# Antibody Fv design against a RelE/StbE family toxin

A lysine on one of the target's helices sits among both antibody chains, where residues from several loops meet it. The target is a bacterial RelE/StbE family addiction module toxin, and the binder is an Fv with a heavy chain (HC) and a light chain (LC). Nothing here has been made or assayed, so all structures and binding effects are predictions.

Target sequence: MLQIHFSKQFKKDYKKILKNKKVLKRLQEVISILAQNKELDKNCYPHFLKGKYQKYQECHVLPDLLLIYRIDNNKLILYLIRISSHSEIFE

Starting design: VH: EVKLLESGPGLVAPSESLSITCTISGFSIEIFGVSWIRQPPGKGLEWLGVIWTLGATDFNSLFKSRLSITRDNSKSQVFLEMDSLQTDDTAMYYCAKEEHYGVLDYWGQGTSVTVSS VL: EIVMTQSPKFMSTSIGDRVNITCKATQNVGYYVTWYQQKPGQSPQALIFLASKRITGVPARFTGSGSGTDFTLTINNVKSEDLADYFCLQNDDAPSTFGSGTKLEIK

The two are predicted to dock like this:
């Protein structure tokens, strides 16, 4: 079981989705899988980011909603970084 | 070993409030959601609500105005509160661990609540 | 909210029979249906998740099928220990909703 760390930006992103309970349900499912250090379903398209962010991974909670995270296997920590659309994260 | 144990008042007078505690061991309530379900005698299961990571909640619309779900992470406890109980709120009340895909994989044994004068 | 209409409400069957229990959703829920068994005096237990995947330890005579709006739990070669109430639950949209239940009795 990984310990979960929520970034300040993740918490701000999270407040924006609080009214959409289907999104929260999907996010909870992804978080619980990642915290168990298990592989996500292929439909989430999990992968490492490139360039200066190469320690970070992303997956699709919904087709237009990305979770940015990092796993530290030495400390056993799951860092949740962002939960937002592709354009808000990268553009 | 995952365990959930419900603790409630047993008997509640009409119009009063219900408070049930789910005491949890074997998993983190900061990682997994905890759902509440009830079952009136001889009837089916009614999903009441859930509390998720970071404390967000969702409720069955029929009960939403009367329900509150909170937790204490340091004690590994989840609390169900229901207001304005009537006799048809008599039921077995369960808490359950919410696994991925919304599977309720571990259930408590339930606590019986009777609403009567 | 998504309503799960479960049928039959009651079924009496014999050991060795094949039983079908259905749930219909009021909207498309994809594969996000879980089937539960509740034996007398016990808490419910999950049998089938994602419409068709068997929970570890569940006998192969329990199978699930369907997607979208129509879902079926099939019990092949019914045994005496299958005396229980059976419930579907959709987990596609919040709030999660149970079917009304099926009471299975063994003659």
């Amino acid at each position: 079981m990984l310990q979960i760390h929520f970034s300040k930006q993740f918490k701000k992103d999270y407040k924006k989705i609080l009214k959409n309970k289907k999104v929260l349900k999907r996010l909870q499912e992804v978080i619980s899988i990642l915290a168990q250090n298990k592989e996500l379903d292929k439909n989430c398209y999990p992968h490492f980011l490139k360039g200066k962010y190469q320690k970070y991974q992303e997956c699709h909670v919904l087709p237009d909603l990305l979770l940015i995270y990092r796993i530290d296997n030495n400390k056993l920590i799951l860092y949740l970084i962002r939960i937002s659309s592709h354009s808000e994260i990268f553009e | 070993e995952v365990k959930l144990l419900e603790s409630g008042p047993g008997l509640v007078a009409p119009s009063e409030s219900l408070s049930i505690t789910c005491t949890i061991s074997g998993f983190s309530i900061e990682i997994f959601g905890v759902s509440w379900i009830r079952q009136p005698p001889g009837k089916g299961l009614e999903w009441l609500g859930v509390i998720w990571t970071l404390g967000a909640t969702d409720f069955n619309s029929l009960f939403k105005s009367r329900l509150s779900i909170t937790r204490d992470n340091s004690k590994s406890q989840v609390f169900l509160e229901m207001d304005s109980l009537q006799t048809d709120d008599t039921a077995m009340y369960y808490c359950a661990k919410e696994e991925h895909y919304g599977v309720l994989d571990y259930w408590g044994q339930g606590t019986s609540v009777t609403v009567s004068s | 909210e998504i309503v799960m209409t479960q049928s039959p409400k009651f079924m009496s069957t014999s050991i060795g029979d094949r039983v079908n229990i259905t749930c219909k959703a009021t909207q498309n829920v994809g594969y996000y249906v879980t089937w539960y068994q509740q034996k007398p005096g016990q808490s419910p237990q999950a049998l089938i998740f994602l419409a068709s995947k068997r929970i570890t330890g569940v006998p192969a005579r329990f199978t699930g099928s369907g997607s979208g709006t129509d879902f079926t739990l099939t019990i092949n070669n019914v045994k005496s220990e299958d005396l229980a109430d059976y419930f579907c639950l959709q987990n596609d949209d919040a709030p999660s909703t149970f079917g009304s239940g099926t009471k299975l009795e063994i003659k």

Numbering is sequential along each chain, and binder residues are labelled HC or LC. The lysine is target K25, in a polar stretch that includes K21, K22, R26, Q28 and E29. The site also offers hydrophobic side chains, among them target M1, I4, F6, F10, Y14 and A35. Each mutant is made from, and compared with, the best design so far.

1. Applied to the starting design, HC I31L and D58N with LC Y32H and D92Y are predicted to strongly disfavor binding. The mutant cannot be placed reliably, so only the old contacts are known. HC I31 rests against target M1, I4 and A35, and LC D92 forms salt bridges with target K22 and R26, which tyrosine cannot make. The starting design stays.

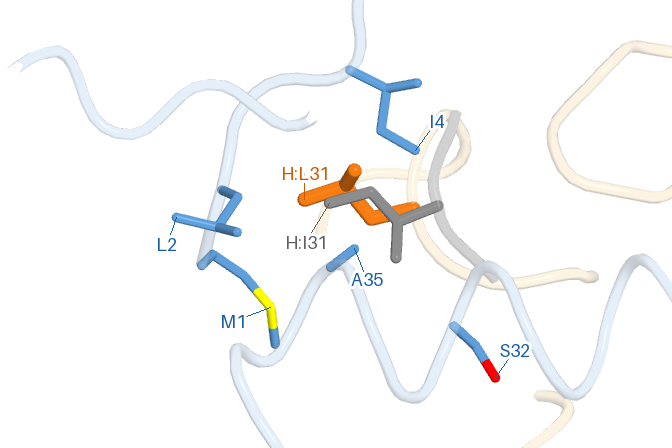
HC I31L, overlaid on the earlier pose near target M1, I4 and A35, with the old side chain gray, the new one orange and target residues blue. Here and below, any dashes link polar atoms that lie close in one sampled model; some don't hold up in repeat predictions, and the text doesn't count them.

2. Within the binder, HC I31Q and G102H with LC N91W greatly decrease its predicted affinity. No dependable pose emerges. Glutamine brings a polar amide to a hydrophobic patch, while histidine and tryptophan add bulk where smaller residues lie beside target E29 and K25. Either kind of change could be responsible.

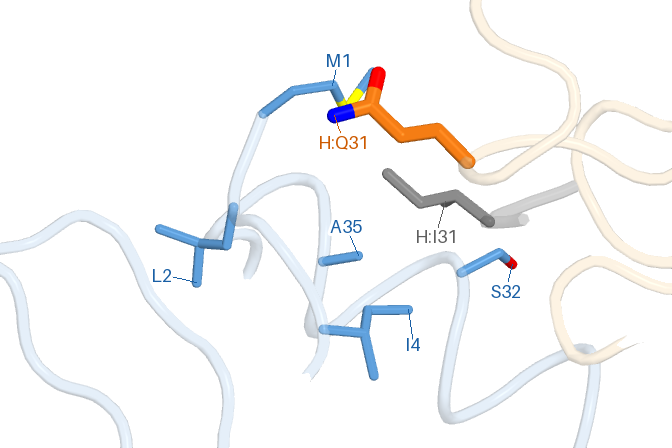
HC I31Q, overlaid on the earlier pose beside target M1, I4 and A35.

3. The likely effect of HC I31W, L54Y and E99Q with LC D92W is that binding gets much weaker. The model finds no convincing arrangement. HC L54 originally nestles against target F6, F10 and Y14, and HC E99 hydrogen-bonds to target Q36. The new aromatic rings may need more room than the site offers.

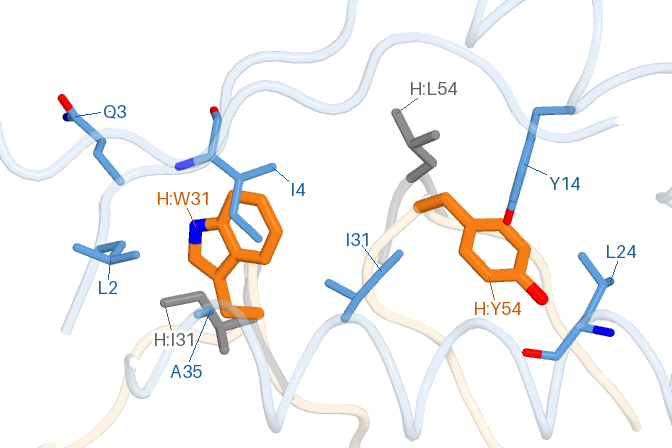
HC I31W and L54Y, overlaid on the earlier pose among target I4, Y14, L24 and A35.

4. Bearing HC I31V, F32H and W52Y, the binder is expected to bind much less strongly. Its placement is uncertain. HC F32 normally covers target M1, S32 and Q36, and HC W52 lies across target L24, K25 and Q28. Both replacements keep a ring but offer less nonpolar surface, a plausible cost.

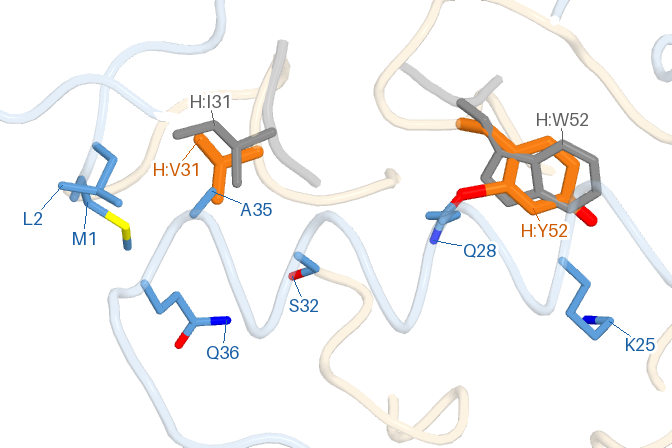
HC I31V and W52Y near target M1, K25, Q28 and A35.

5. Applied together, HC I31Q and W52D with LC S96Y heavily disfavor binding in the model. There is no trustworthy pose to inspect. Aspartate might seem suited to target K25, but it gives up the broad tryptophan face that lies along that lysine and target L24. The other mutations alter the contact with target M1 and replace a serine hydrogen-bonded to K25.

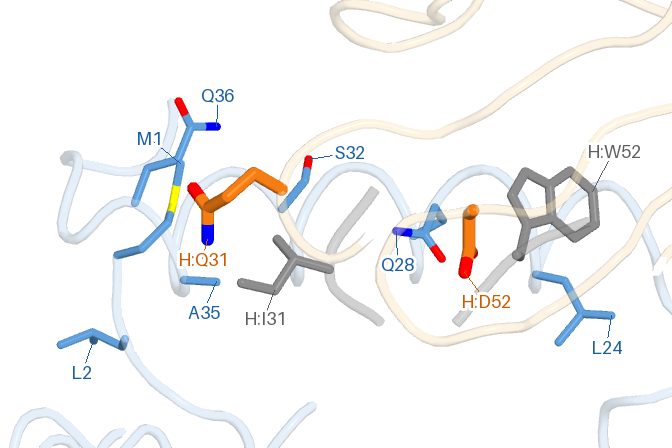
HC I31Q and W52D, overlaid on the earlier pose near target M1, L24, Q28 and A35.

6. Within the binder, HC E30V and W52T with LC D93W sharply decrease the computed affinity. The docking geometry is unresolved. HC E30 only grazes target I4, whereas LC D93 sits against target K22. Threonine is probably too small to cover the helix as HC W52 does, though that mutation is not tested alone.

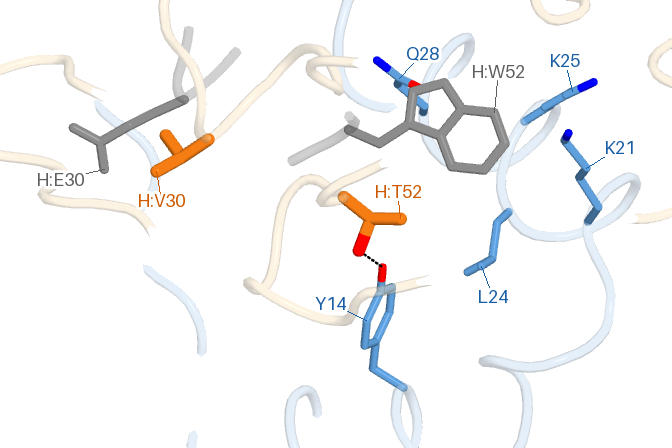
HC W52T and E30V, shown with target K21, L24, K25 and Q28.

7. The likely effect of HC G33A, W52F and E98A is that binding gets weaker. HC F52 keeps the tryptophan's contacts with target L24, K25 and Q28, HC A33 settles against Q28, and HC I31 gains a backbone hydrogen bond to target S32. However, HC A98 loses the salt bridge to K25. The smaller ring, the missing charge or both may explain the decline, and the starting design remains the best so far.

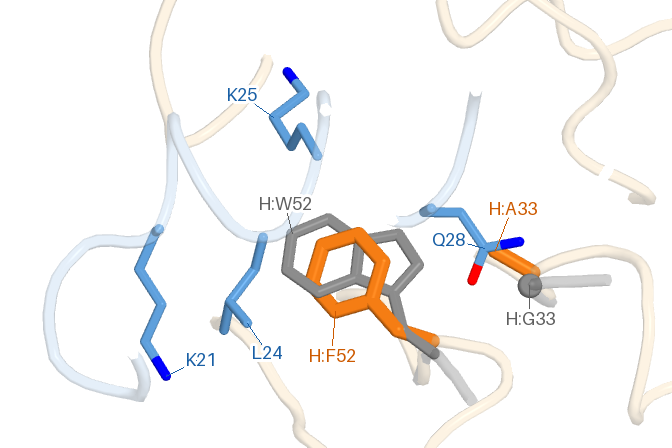
HC W52F and G33A beside target L24, K25 and Q28.

8. Bearing HC I31F, A56G and Y101M, the binder is predicted to bind far less strongly. No reliable complex results. HC A56 only brushes target Y14, L18 and L24, and HC Y101 is similarly loose against target E29 and D41. Phenylalanine may crowd the patch around target M1, while glycine may loosen CDR-H2.

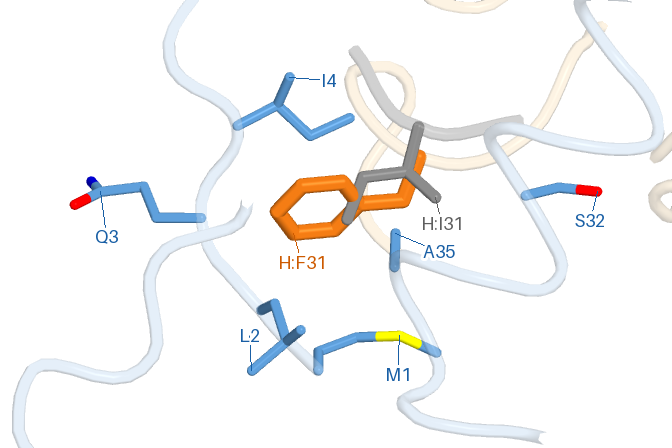
HC I31F, overlaid on the earlier pose next to target M1, I4 and A35.

9. Applied to the starting design, HC E30T and I31V with LC Y32R are predicted to favor binding. LC R32 still leans on target R26, despite their like charges, and adds a salt bridge to target E29. HC V31 gives up target I4 but keeps M1, A35 and the backbone hydrogen bond to Q28, while HC T30 stays peripheral. The HC E98 salt bridge to target K25 disappears, so it seems dispensable here. The arginine is a plausible source of the gain, and all three mutations carry forward.

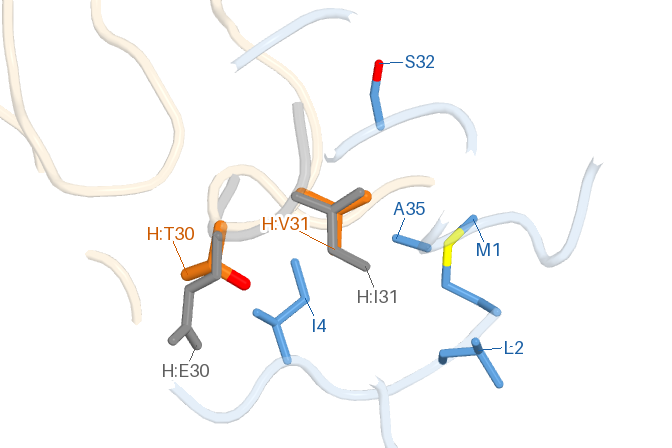
HC I31V and E30T near target M1, I4 and A35.

10. Within the binder, HC G33A, D58N and G102S greatly decrease its modelled affinity. HC S102 gains hydrogen bonds to target K25 and E29, HC A33 meets target Q28, and HC N58 stays against target K21. HC T57 loses its backbone hydrogen bond to K21, but the contacts do not explain so large a drop. Mutant 9 remains the best design so far.

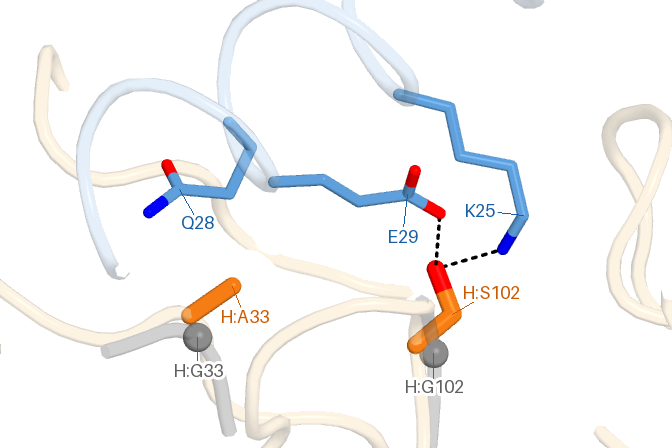
HC G102S and G33A with target K25, Q28 and E29.

11. The likely effect of HC G33Q and W52N with LC R32N is that binding gets far weaker. The mutant has no well-defined position on the target. It removes both the ring over target L24 and K25 and the positive charge paired with target E29. Glutamine may also be too long for the space beside target Q28.

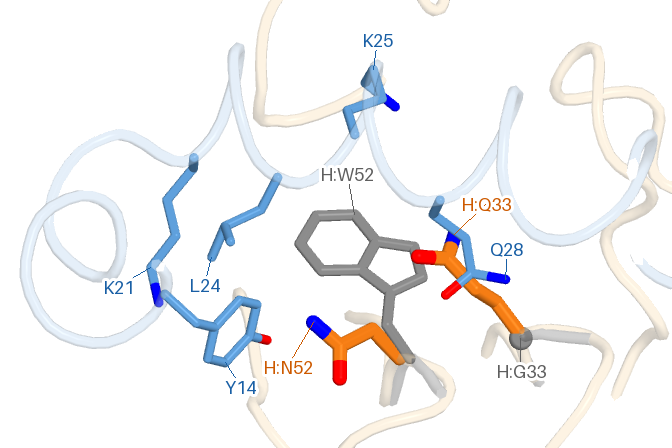
HC W52N and G33Q, overlaid on the earlier pose near target L24, K25 and Q28.

12. Bearing HC V31S, G33R and L54R with LC S96R, the binder is computed to bind much less strongly. It also adopts a different pose. HC S31 meets target K38 and E39, HC R33 forms a salt bridge with E39, and HC R54 leaves the aromatic patch for target D41. LC R96 has no steady partner. The added positive charge probably suits these acidic residues better than the original lysine-rich and hydrophobic surface.

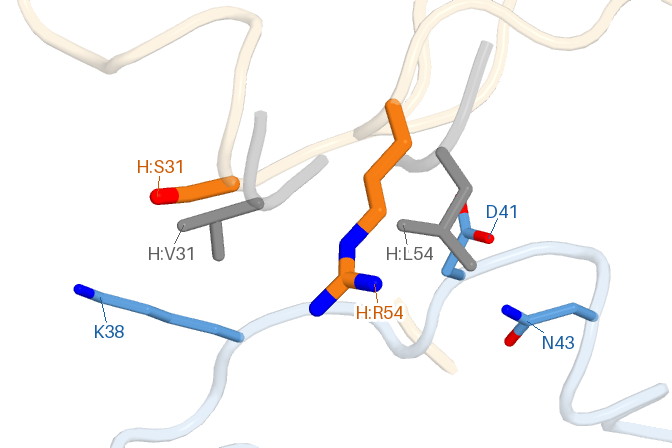
HC V31S and L54R, with the old binder overlaid on the new pose near target K38, D41 and N43.

13. Applied to the best design so far, HC G33A, T53I and G102S are expected to favor binding. HC I53 trades the threonine's hydrogen bonds to target Q28 for nonpolar contact with target Q28, I31 and S32. HC S102 bonds to target K25 and E29, and HC A33 only skims Q28. The HC V31 backbone switches from Q28 to S32, and HC Y101 gains a hydrogen bond to target D41 as HC E99 loses its bond to Q36. Mutant 10 shares G33A and G102S, so the difference lies in adding T53I, retaining HC D58, or both. All three mutations are kept.

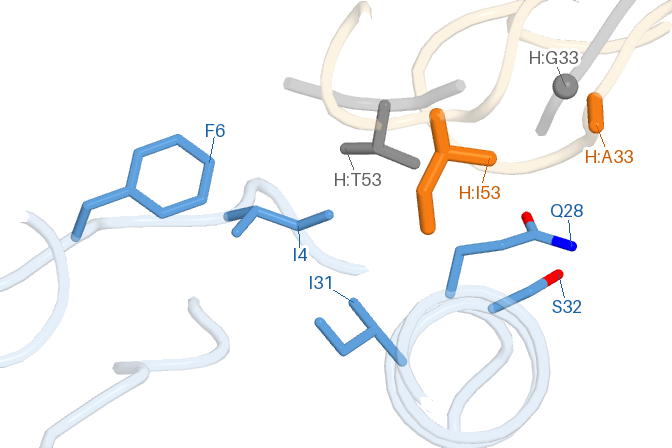
HC T53I and G33A near target Q28, I31 and S32.

14. Within the binder, HC V31I and I53T with LC R32Y sharply decrease its predicted affinity. The pose becomes uncertain. These reversions remove the isoleucine against target I31 and the salt bridge to target E29, and enlarge the side chain beside target A35. The three displaced residues appear valuable as a group, though their shares are unknown.

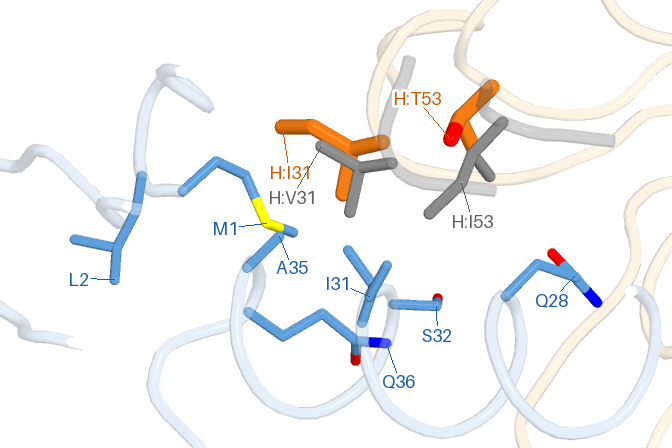
HC V31I and I53T, overlaid on the earlier pose near target Q28, I31, S32 and A35.

15. The likely effect of HC I29L, D58N and H100S with LC S96Y is that binding gets stronger. LC Y96 lies against target K25, which the serine by now only grazes, and LC N91 and D92 gain backbone hydrogen bonds to that lysine. HC S102 loses its bond to K25, LC D92 loses its salt bridge to target K22, and LC R32 now has K25 as another like-charged neighbor. HC N58 and S100 keep their contacts with target K21 and I33, while HC L29 has no steady partner. A better enclosure of K25 may explain the gain, and all four mutations carry forward.

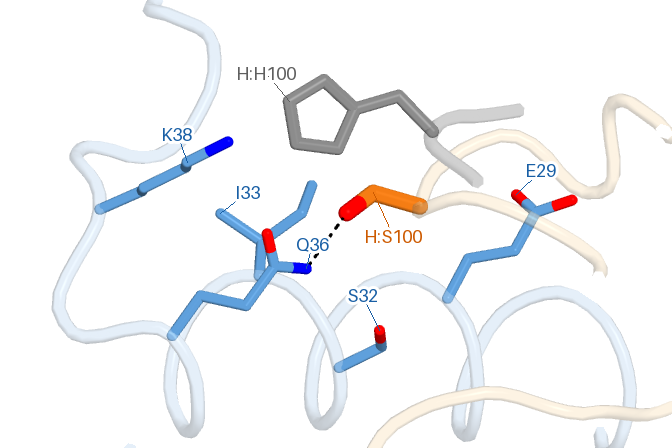
HC H100S beside target E29, I33 and Q36.

16. Bearing HC I53M with LC D92E and D93E, the binder is predicted to bind less strongly. HC M53 reaches target F6 and makes a backbone hydrogen bond to Q28, but leaves S32, and HC L54 loses target F10. LC E92 lacks the aspartate's backbone bond to target K25, and LC E93 has no lasting contact. Keeping the negative charges seems insufficient when the fit changes. Mutant 15 stays the best design so far.

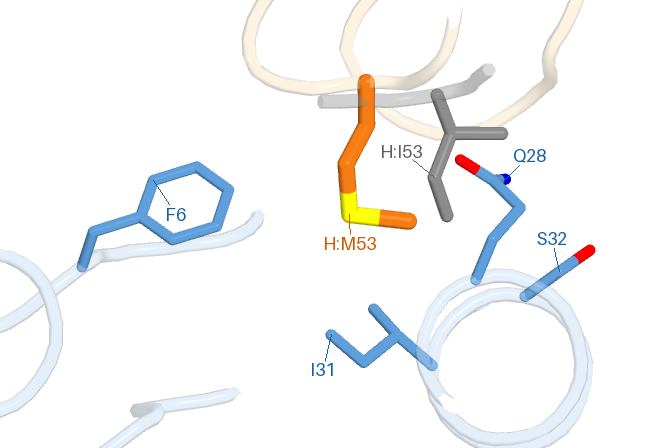
HC I53M among target F6, Q28, I31 and S32.

17. Applied together, HC N58D and Y101H with LC R32N and N91P strongly disfavor modelled binding. LC N32 no longer engages the target, losing the salt bridge to E29. HC H101 exchanges the hydrogen bond to target D41 for a backbone bond to E29, and HC S100 leaves target I33. HC D58 and LC P91 preserve the earlier contacts, so the losses around the acidic residues are the likelier cause.

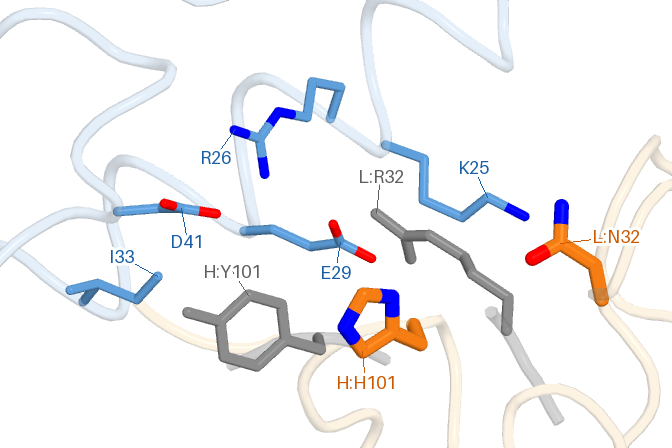
HC Y101H and LC R32N near target R26, E29 and D41.

18. Within the binder, LC R32K, N91G and Y96F greatly decrease the expected affinity. LC K32 keeps the charge yet finds no steady partner, suggesting that arginine's reach and forked head matter for pairing with target E29. LC F96 still lies against target K25, but LC G91 and D92 lack the backbone bonds to it. HC S102 also loses E29, and HC S100 loses target I33.

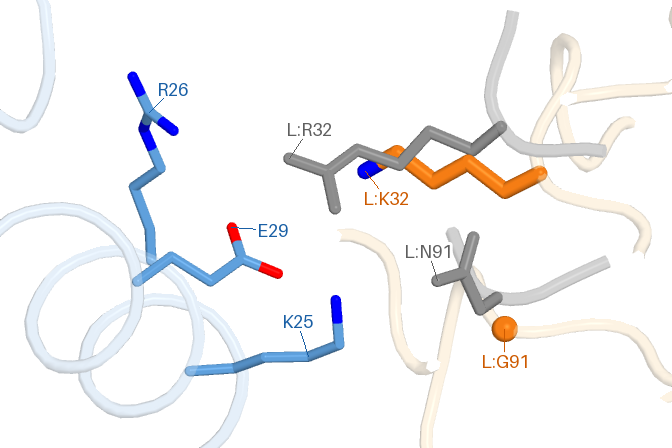
LC R32K and N91G near target K25, R26 and E29.

Mutant 15 is the best overall, with a confidently modelled interface and much stronger predicted binding than the start. It carries HC I29L, E30T, I31V, G33A, T53I, D58N, H100S and G102S, plus LC Y32R and S96Y.

Final design: VH: EVKLLESGPGLVAPSESLSITCTISGFSLTVFAVSWIRQPPGKGLEWLGVIWILGATNFNSLFKSRLSITRDNSKSQVFLEMDSLQTDDTAMYYCAKEESYSVLDYWGQGTSVTVSS VL: EIVMTQSPKFMSTSIGDRVNITCKATQNVGYRVTWYQQKPGQSPQALIFLASKRITGVPARFTGSGSGTDFTLTINNVKSEDLADYFCLQNDDAPYTFGSGTKLEIK

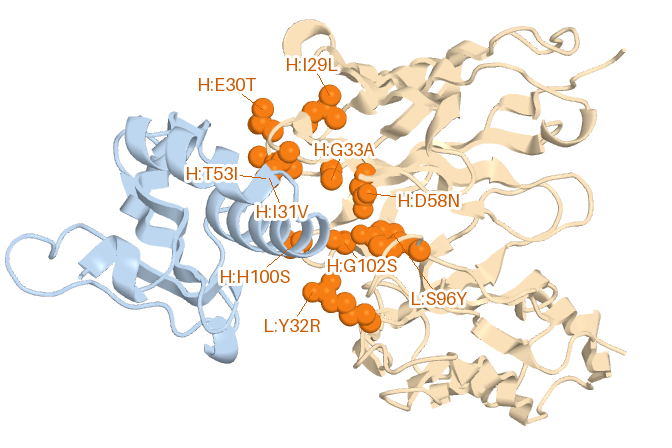
The whole final complex, with the target pale blue, the binder pale orange and side chains that differ from the start as orange spheres.

Because every mutant combines mutations, the preferences at single positions are inferences. On the target's hydrophobic surface, the predictions favor a compact valine at HC 31 against M1 and A35, phenylalanine at HC 32 over M1 and Q36, isoleucine at HC 53 against I31, and leucine at HC 54 against F6, F10 and Y14. Around target K25, they favor tryptophan at HC 52, tyrosine at LC 96, and the backbone hydrogen bonds made by LC N91 and D92. The target's acidic residues are best served by arginine at LC 32 and serine at HC 102 for E29, and tyrosine at HC 101 for D41.

The predictions argue against replacing HC W52 or LC R32, even with similar residues, against aromatic or polar side chains at HC 31, and against adding several arginines near the hydrophobic patch. They also give little reason to pursue every possible salt bridge to the target's lysines, since the favored design does without those to K22 and K25 and instead surrounds K25 with rings and backbone hydrogen bonds.